Biochemist: The target is a sensor histidine kinase from Euryarchaeota, or possibly one domain of it. The site is a mostly helical surface, rich in methionine and leucine, with some polar and charged residues.

The target sequence is: MATIDFADYTRNLLDFLSKSYFMESKSIKLNSKIGNVYLGMDTAMPLGMIINELVSNSLKHGFQNAVEGNVNVTLELNGNEFTLEVSDDGIGFPENVDFRKTTSLGLQLVTTLVDQINGTIELERTRGTSFKIHFKELKCKVKV

The binder is a nanobody, starting as: EVQLVESGGGLVQAGGSLRLSCVASGITLSKYGAAWYRQPPGNERDWVATILPDRTIYADSVKGRFTVSRDNAKNTLYLQMNSLEPEDTATYYCWDYGGLIWGQGTLVTVSS

A model of the two together, with the target as the first chain:
């Protein structure tokens, strides 16, 4: 029914996660770079759930021995395809773990939600961990 | 004040059942996304189940044993937990993705 300002929604979510996962001896910054994008709830909610899980994983596992770091959430539109990227500059995703086959409950939710928005997900390990999710804007079904 | 309040936790024997409730006040539970998470003692919060407008999604560890439902008239989210195992021992939290809010949690202890 309603669309939401996804930049504002994401900022509020990251503020909440920062407070929820604050480690007393660490300075981990959660950053977002999302333009003026308004999304319907049937798209925004799965994306919010994905962001919640991926950022939580970075905070739980990405900075074991670090005292500083960054987690970045970006959403870009190129043509008619969105790319959501959730990345950290931490220790990186374990080399010998396939994130699609892991028994981690948070990653199972992520892959399920990516499928529900008809997207794809990729993992890059070059400097820390980066998940990239590609999807197209879903057709607006309900008017406010 | 906006809040979610979980209840229904307690001590139960393995193989038993419990029904958890999450009552929202100050907001209407989002029709687009609400979830149950759990935090086992000494461990991190794990996803349990999510309710979407057209389906409910479950973690593999609880699929077939747990059922999420909602009662819009009571602004309440439910988690029916059957065939409980000691590994299900945790504090259970509800989450509303529209309101971006957690509840305070309700403790479930499953004894062997």
């Amino acid at each position: 029914m309603a669309t939401i300002d996804f930049a504002d929604y994401t900022r509020n979510l990251l503020d909440f996660l920062s407070k929820s996962y604050f480690m007393e001896s660490k300075s981990i910054k959660l950053n977002s770079k999302i333009g003026n994008v308004y999304l319907g709830m049937d798209t925004a909610m799965p994306l919010g759930m994905i962001i919640n899980e991926l950022v939580s994983n970075s905070l739980k596992h990405g900075f074991q021995n670090a005292v500083e770091g960054n987690v970045n959430v970006t959403l870009e539109l190129n043509g008619n395809e969105f790319t959501l990227e959730v990345s950290d500059d931490g220790i990186g995703f374990p080399e010998n773990v396939d994130f699609r086959k892991t028994t981690s409950l948070g990653l199972q939710l992520v892959t399920t939600l990516v499928d529900q928005i008809n997207g794809t997900i990729e993992l890059e390990r070059t400097r820390g961990t980066s998940f990239k999710i590609h999807f197209k804007e879903l057709k607006c079904k309900v008017k406010v | 004040e906006v809040q979610l309040v979980e209840s229904g936790g307690g001590l139960v024997q393995a193989g038993g059942s419990l029904r958890l409730s999450c009552v929202a006040s100050g907001i209407t539970l989002s029709k687009y996304g609400a979830a149950w998470y759990r935090q086992p003692p000494g461990n991190e919060r794990d996803w349990v189940a999510t309710i979407l407008p057209d389906r409910t999604i479950y973690a593999d560890s609880v699929k077939g044993r747990f059922t999420v439902s909602r009662d819009n008239a009571k602004n309440t989210l439910y988690l029916q937990m059957n065939s409980l195992e000691p590994e299900d021992t945790a504090t259970y939290y509800c989450w509303d993705y529209g309101g971006l809010i957690w509840g305070q949690g309700t403790l479930v202890t499953v004894s062997s």

Structural biologist: All structures and binding outcomes here are predictions from modelled interfaces, not measurements. Numbering is sequential along each chain, without an antibody scheme. Each trial edits the best design so far, which we call the parent sequence.

Biochemist: Take Leu100Asp in CDR3, where the leucine rests against target Tyr9, Asn12 and Leu13. Which should bind more tightly, variant or parent?

Structural biologist: The parent sequence, by a wide predicted margin, so it stays. The variant cannot be placed reliably on the target, probably because a charge is costly to bury in this largely nonpolar patch.

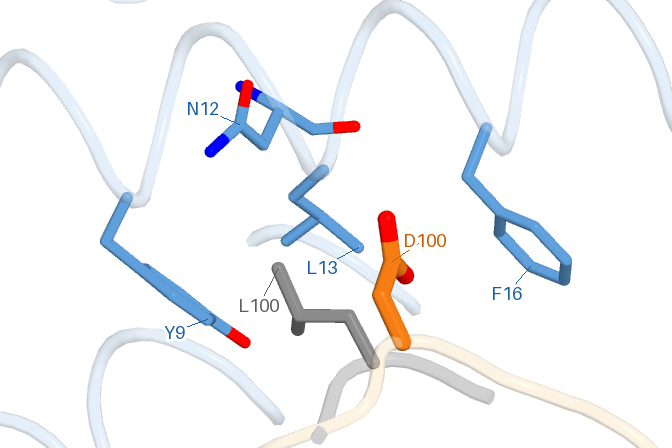
Leu100Asp, with the old side chain gray, the new one orange, and target Tyr9, Asn12, Leu13 and Phe16 blue. In every panel, a dashed line is a polar contact in that particular model; the text follows the consensus of the predictions, so the two can differ.

Biochemist: Gly98His replaces a CDR3 glycine with no consistent target contact. Would dropping it mean missing a better binder?

Structural biologist: Yes, it is predicted to bind better, and it joins the parent sequence. The histidine lies against target Met41 and Met45, plausibly covering surface that glycine cannot reach.

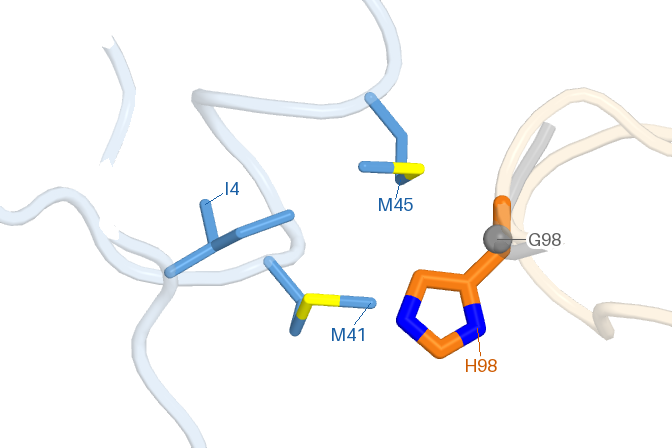
Gly98His with target Ile4, Met41 and Met45.

Biochemist: Say we introduce Tyr97Phe/His98Leu in CDR3. The tyrosine touches target Met49 and Asn52 and makes a backbone hydrogen bond to Tyr9; the histidine touches Met41 and Met45. Gain, loss or no change?

Structural biologist: A predicted loss. Phenylalanine keeps the backbone bond but settles against target Tyr9, Met41, Ala44 and Met45, while leucine only grazes Ile4. Either change could be responsible, and neither is kept.

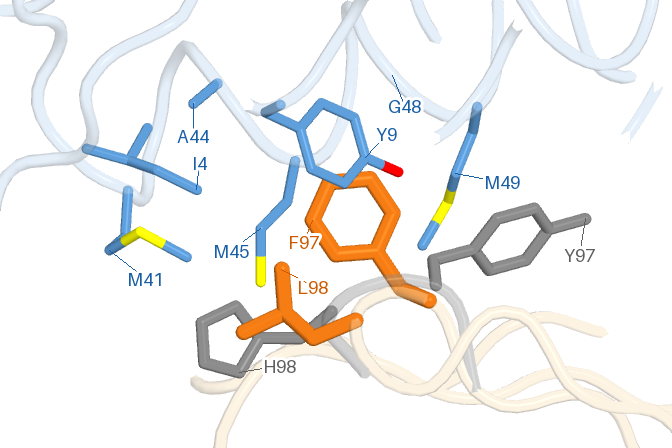
Tyr97Phe/His98Leu with target Ile4, Tyr9, Met41, Ala44, Met45 and Met49.

Biochemist: Does Pro53Arg improve affinity? This CDR2 proline has no regular partner on the target.

Structural biologist: Yes, predicted affinity improves. The arginine forms a salt bridge with target Asp42, the likely source of the gain. The parent sequence now carries Arg53 and His98.

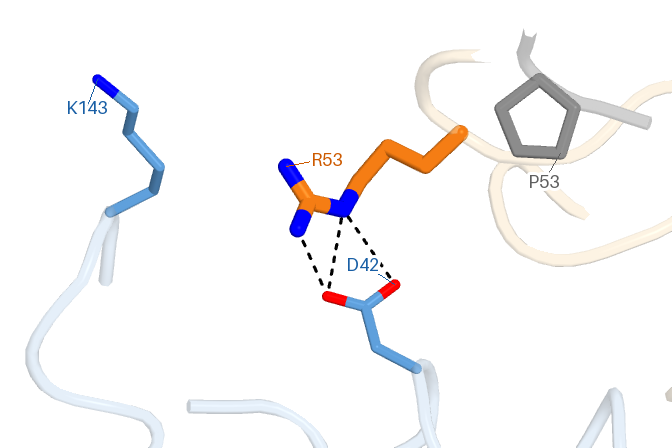
Pro53Arg with target Asp42 and Lys143.

Biochemist: Leu100Phe puts a ring where leucine meets target Tyr9, Asn12 and Leu13. Which binds more tightly, this or the parent sequence?

Structural biologist: The prediction favors the parent, so leucine stays. Phenylalanine keeps those partners and adds target Phe16, so the contacts alone don't explain the decline. The rigid ring may fit less comfortably.

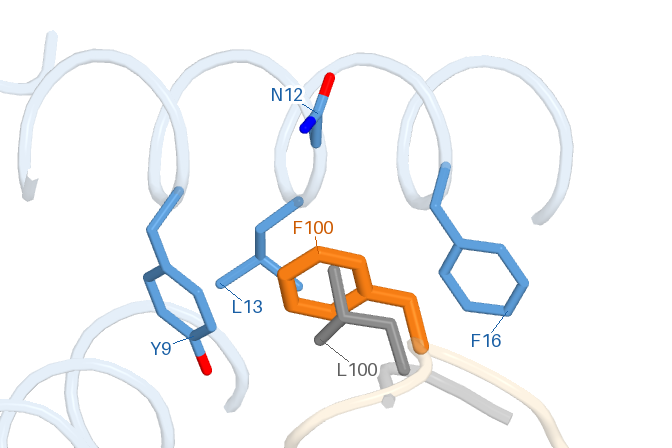
Leu100Phe with target Tyr9, Asn12, Leu13 and Phe16.

Biochemist: Arg53Ser/Leu100Val changes that same leucine and the arginine paired with target Asp42. Would I miss a better binder by skipping it?

Structural biologist: No, skip it; predicted binding falls sharply. Serine hardly reaches Asp42, and valine touches target Tyr9, Leu13 and Phe16 but not Asn12. Binder Asp60 also loses its backbone hydrogen bond to target Gln108. The missing salt bridge probably contributes, but valine's share is unknown.

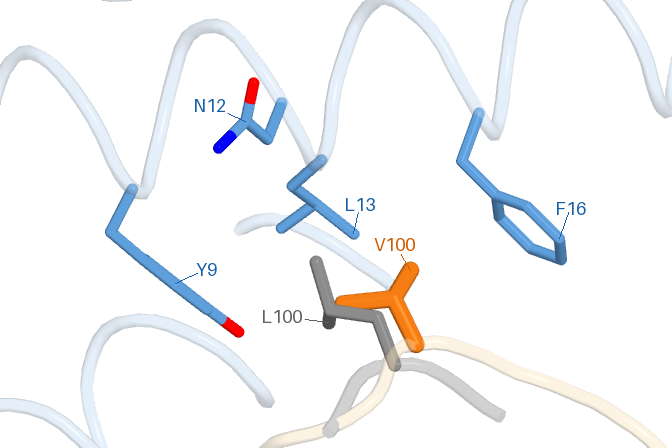
Leu100Val with target Tyr9, Asn12, Leu13 and Phe16.

Biochemist: Suppose we make Tyr32Met/Tyr97Val. Tyr32, in CDR1, covers target Met41, Asp42 and Met45, while Tyr97 touches target Met49 and bonds to Tyr9. Gain, loss or neither?

Structural biologist: A large predicted loss, so both tyrosines stay. Methionine keeps the same partners, and valine keeps the backbone bond but trades target Met49 for Met45, which binder His98 stops touching. The rings may fill this surface better, though their roles aren't separated here.

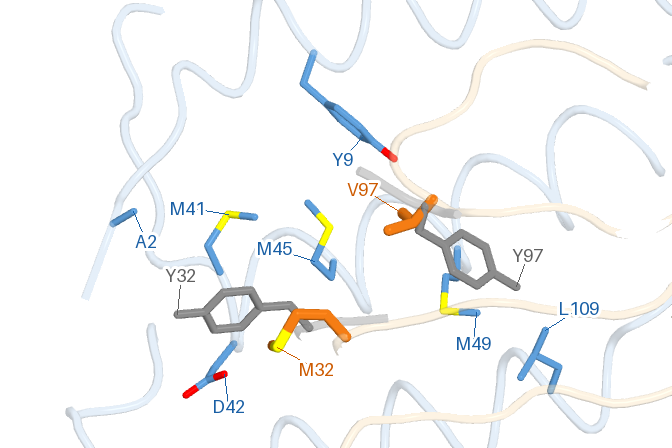
Tyr32Met/Tyr97Val with target Tyr9, Met41, Asp42, Met45 and Met49.

Biochemist: Tyr32Ser/Arg53His alters two residues that contact target Asp42. Does affinity improve?

Structural biologist: No, predicted affinity drops steeply, and the pair is discarded. Serine makes no lasting contact, and histidine offers Asp42 a hydrogen bond in place of the salt bridge. New contacts elsewhere, including binder Tyr37 bonding to target Asn52, apparently don't compensate.

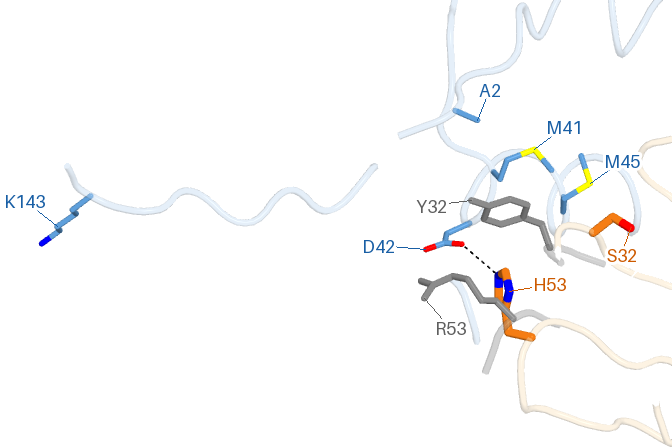
Tyr32Ser/Arg53His with target Met41, Asp42 and Met45.

Biochemist: Arg53Gln changes only the salt-bridge partner of target Asp42. Is the variant or the parent sequence tighter?

Structural biologist: The parent is predicted to be tighter and is retained. Glutamine merely brushes Asp42. This single replacement suggests that a neutral polar side chain cannot stand in for arginine's charge and reach.

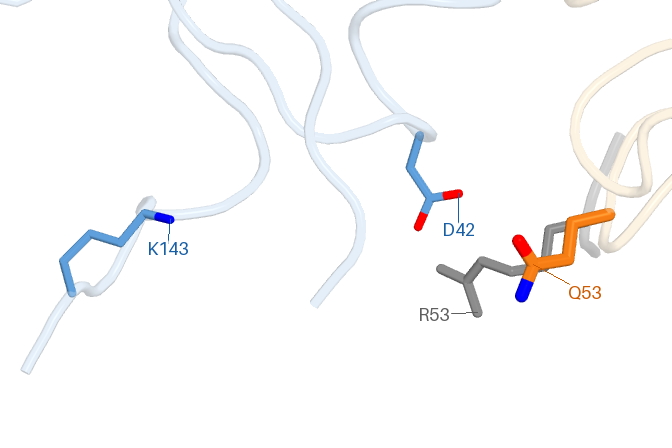
Arg53Gln with target Asp42 and Lys143.

Biochemist: Tyr32Ile replaces the ring lying over target Met41, Asp42 and Met45. Would leaving it out cost us a better binder?

Structural biologist: No, leave it out; modelled binding declines. Isoleucine still touches Asp42 and Met45 but misses Met41, and the backbone bond from binder Asp60 to target Gln108 disappears. Being hydrophobic seems insufficient without the ring's breadth.

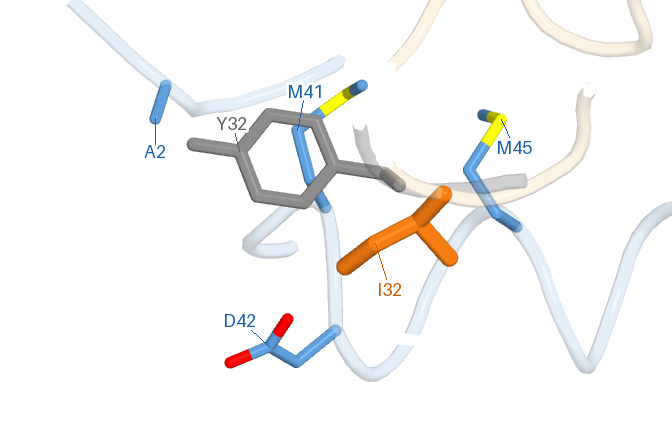
Tyr32Ile with target Ala2, Met41, Asp42 and Met45.

Biochemist: Say we build Leu52Arg/Arg55Glu into CDR2. The leucine sits against target Met49 and Gln116, and the arginine hydrogen-bonds to Gln116. Gain, loss or no change?

Structural biologist: A heavy predicted loss, so the parent sequence stands. With no dependable binding arrangement, there are no new contacts to interpret. A charge beside Met49 may be unfavorable, but reversing the charge at binder position 55 could also matter.

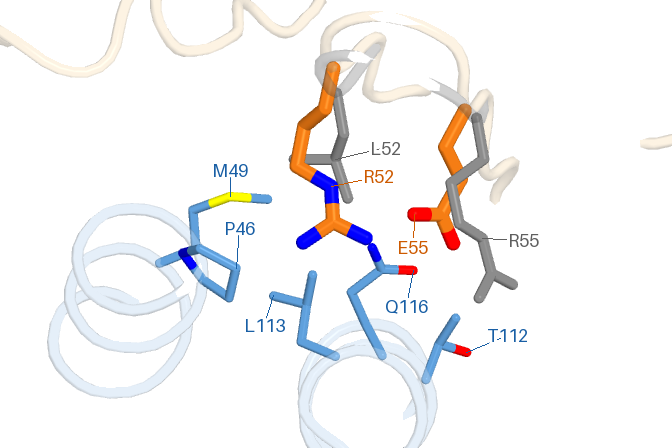
Leu52Arg/Arg55Glu laid onto the parent's pose, with target Pro46, Met49, Leu113 and Gln116.

Biochemist: Does Tyr32Asn, at the contact with target Met41, Asp42 and Met45, raise affinity?

Structural biologist: No, computed affinity is far lower, and tyrosine stays. Asparagine reaches only Met45, and binder Asp60 again loses its backbone bond. A short polar side chain probably covers these methionines poorly.

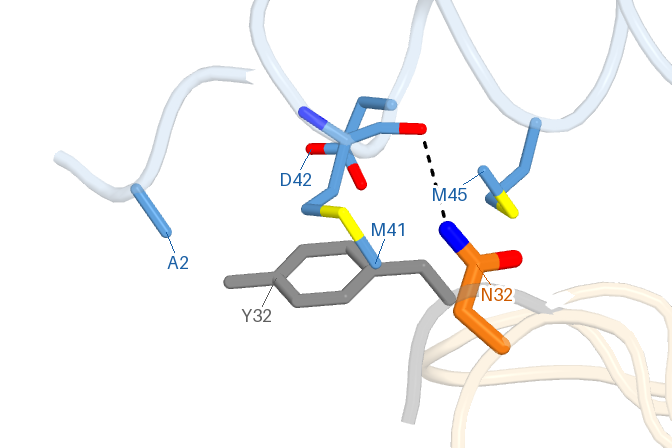
Tyr32Asn with target Ala2, Met41, Asp42 and Met45.

Biochemist: Tyr32Ser/Arg53Lys replaces that tyrosine and the arginine bridging to target Asp42. Which binds better, variant or parent?

Structural biologist: The parent sequence is predicted to bind far better and is kept. Serine just skims target Met45, and lysine finds no stable partner despite its charge. With the tyrosine gone too, we cannot tell how lysine would fare alone.

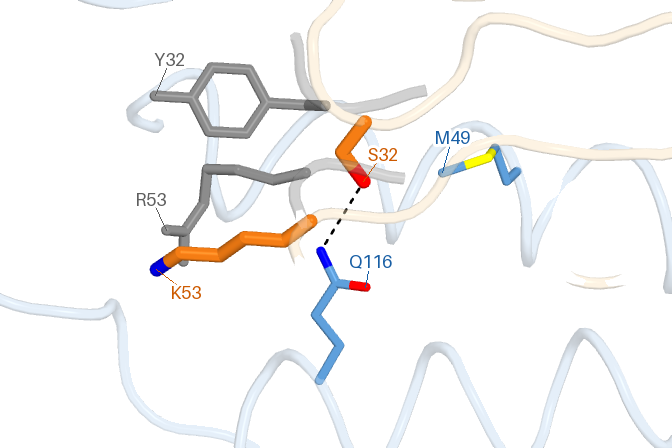
Tyr32Ser/Arg53Lys, with the old binder laid onto the new pose and target Met49 and Gln116 drawn.

Biochemist: Ile57Arg changes a CDR2 residue resting on target Thr112. Would dropping it mean overlooking a better binder?

Structural biologist: No, drop it; predicted binding is much weaker. No trustworthy placement emerges. My inference is that a long, charged side chain is hard to accommodate where isoleucine meets the helix.

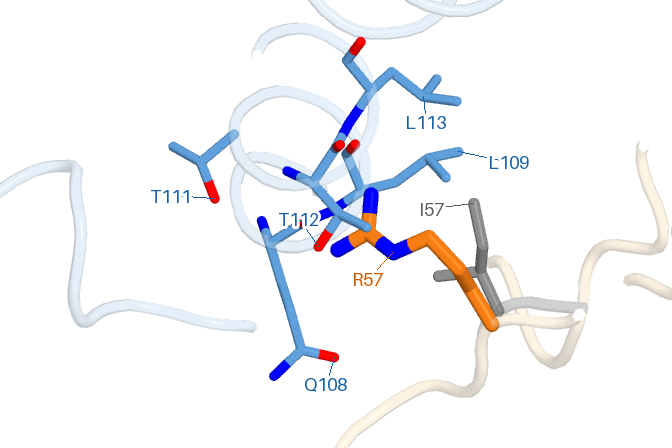
Ile57Arg laid onto the parent's pose, with target Gln108, Leu109, Thr112 and Leu113.

Biochemist: Consider Leu52Gly/Arg53Pro, where leucine touches target Met49 and Gln116 and arginine pairs with Asp42. Gain, loss or neither?

Structural biologist: A large computed loss, and neither replacement is carried forward. The modelled complex is too uncertain to read. Removing both a hydrophobic contact and a salt bridge could account for that, as could a change in loop shape.

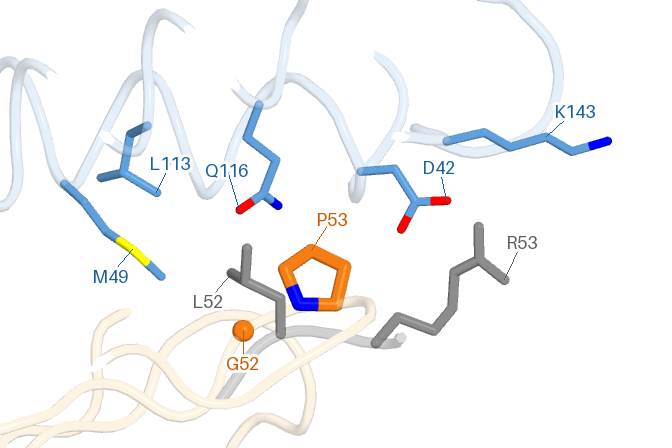
Leu52Gly/Arg53Pro with target Asp42, Met49, Leu113 and Gln116.

Biochemist: Does Arg55Lys/Leu100Ile improve affinity? The arginine bonds to target Gln116, and the leucine meets Tyr9, Asn12 and Leu13.

Structural biologist: Yes, predicted affinity improves, and both enter the parent sequence. Lysine preserves the hydrogen bond, while isoleucine keeps leucine's partners and adds target Phe16. Binder Arg53 also gains packing against target Asp42, although binder Asp60 loses its backbone bond. Isoleucine's shape may suit the patch, but neither replacement is tested alone, and weaker variants reach Phe16 too.

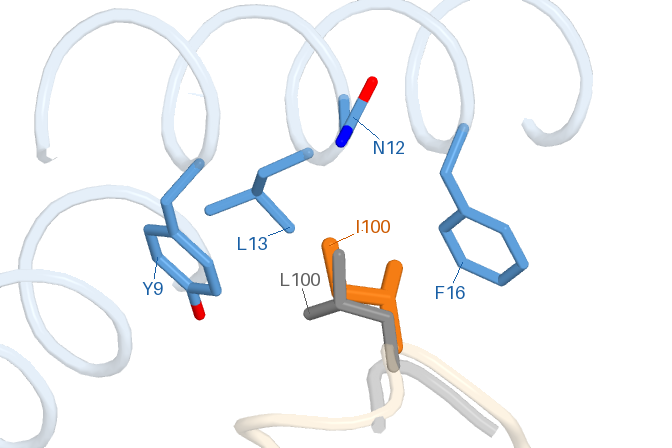
Leu100Ile with target Tyr9, Asn12, Leu13 and Phe16.

Biochemist: Compare Tyr97Leu/Ile100Leu with this parent sequence. The tyrosine bonds to target Tyr9 and touches Met49 and Asn52; the isoleucine meets Tyr9, Asn12, Leu13 and Phe16. Which is tighter?

Structural biologist: The parent, by a large predicted margin, so it stays. Binder Leu97 touches target Tyr9 and Met45 without the backbone bond, and binder Leu100 misses Tyr9. Binder Lys55 loses its hydrogen bond and His98 its contact with target Met45, suggesting a disturbance that spreads beyond the edited positions.

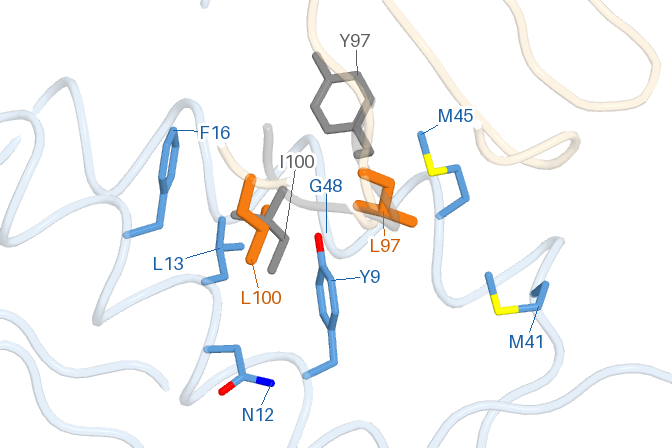
Tyr97Leu/Ile100Leu with target Tyr9, Asn12, Leu13, Phe16 and Met45.

Biochemist: His98Asn/Ile100Trp replaces that isoleucine and the histidine against target Met41 and Met45. Would omitting it forfeit a better binder?

Structural biologist: No, omit it; expected binding is far poorer. Asparagine has no persistent contact, while tryptophan retains isoleucine's partners. Binder Tyr97 loses its backbone bond to target Tyr9. Reduced cover of the methionines, crowding by tryptophan, or both may be responsible.

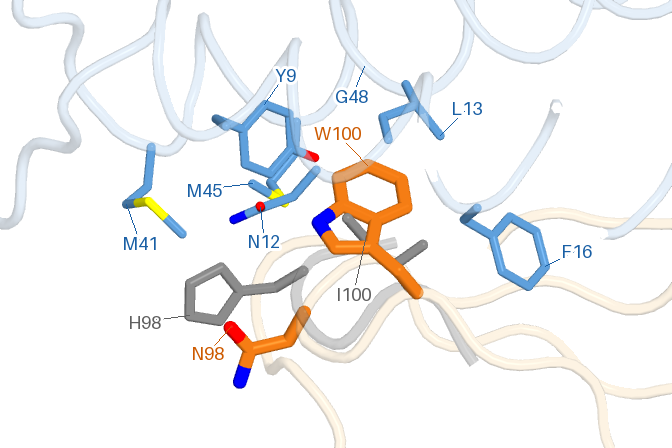
His98Asn/Ile100Trp with target Tyr9, Leu13, Phe16, Met41 and Met45.

Biochemist: Which design comes out best overall?

Structural biologist: The one carrying Pro53Arg/Arg55Lys/Gly98His/Leu100Ile. It is predicted to bind far better than the starting nanobody, with a confidently modelled interface.

Its sequence is: EVQLVESGGGLVQAGGSLRLSCVASGITLSKYGAAWYRQPPGNERDWVATILRDKTIYADSVKGRFTVSRDNAKNTLYLQMNSLEPEDTATYYCWDYHGIIWGQGTLVTVSS

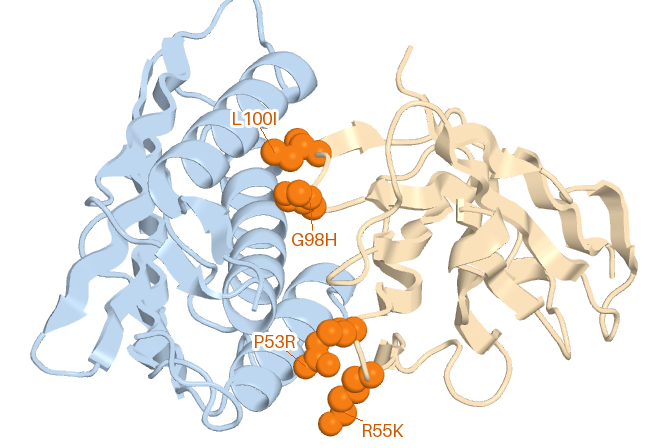
The final complex, with the target pale blue, the binder pale orange and side chains that differ from the start as orange spheres.

Biochemist: So what does this target want from a binder?

Structural biologist: The predictions favor broad cover of the target's Met41, Met45 and Met49, supplied by the binder's rings at Tyr32, Tyr97 and His98 and by nonpolar Leu52. Single replacements support positions 32 and 98; the evidence for 52 and 97 comes only from paired edits. They also favor arginine at binder position 53 to pair with target Asp42, and a medium-sized aliphatic residue at 100, isoleucine or leucine, against the target helix bearing Tyr9 and Leu13.

The best model keeps a hydrogen-bond donor at binder position 55 for target Gln116, and binder Ile57 against target Thr112. Unedited binder residues complete the interface: Trp95 and Trp102 meet target Phe16, Trp47 meets target Leu105 and Leu109, Tyr37 bonds to target Glu53, and Glu44 pairs with target Lys60.

The predictions argue against putting charge into the nonpolar contacts, shrinking binder Tyr32, neutralizing position 53 or placing a bulky ring at 100. Touching more target residues does not by itself improve predicted binding; the side chain's shape and chemistry appear to matter more.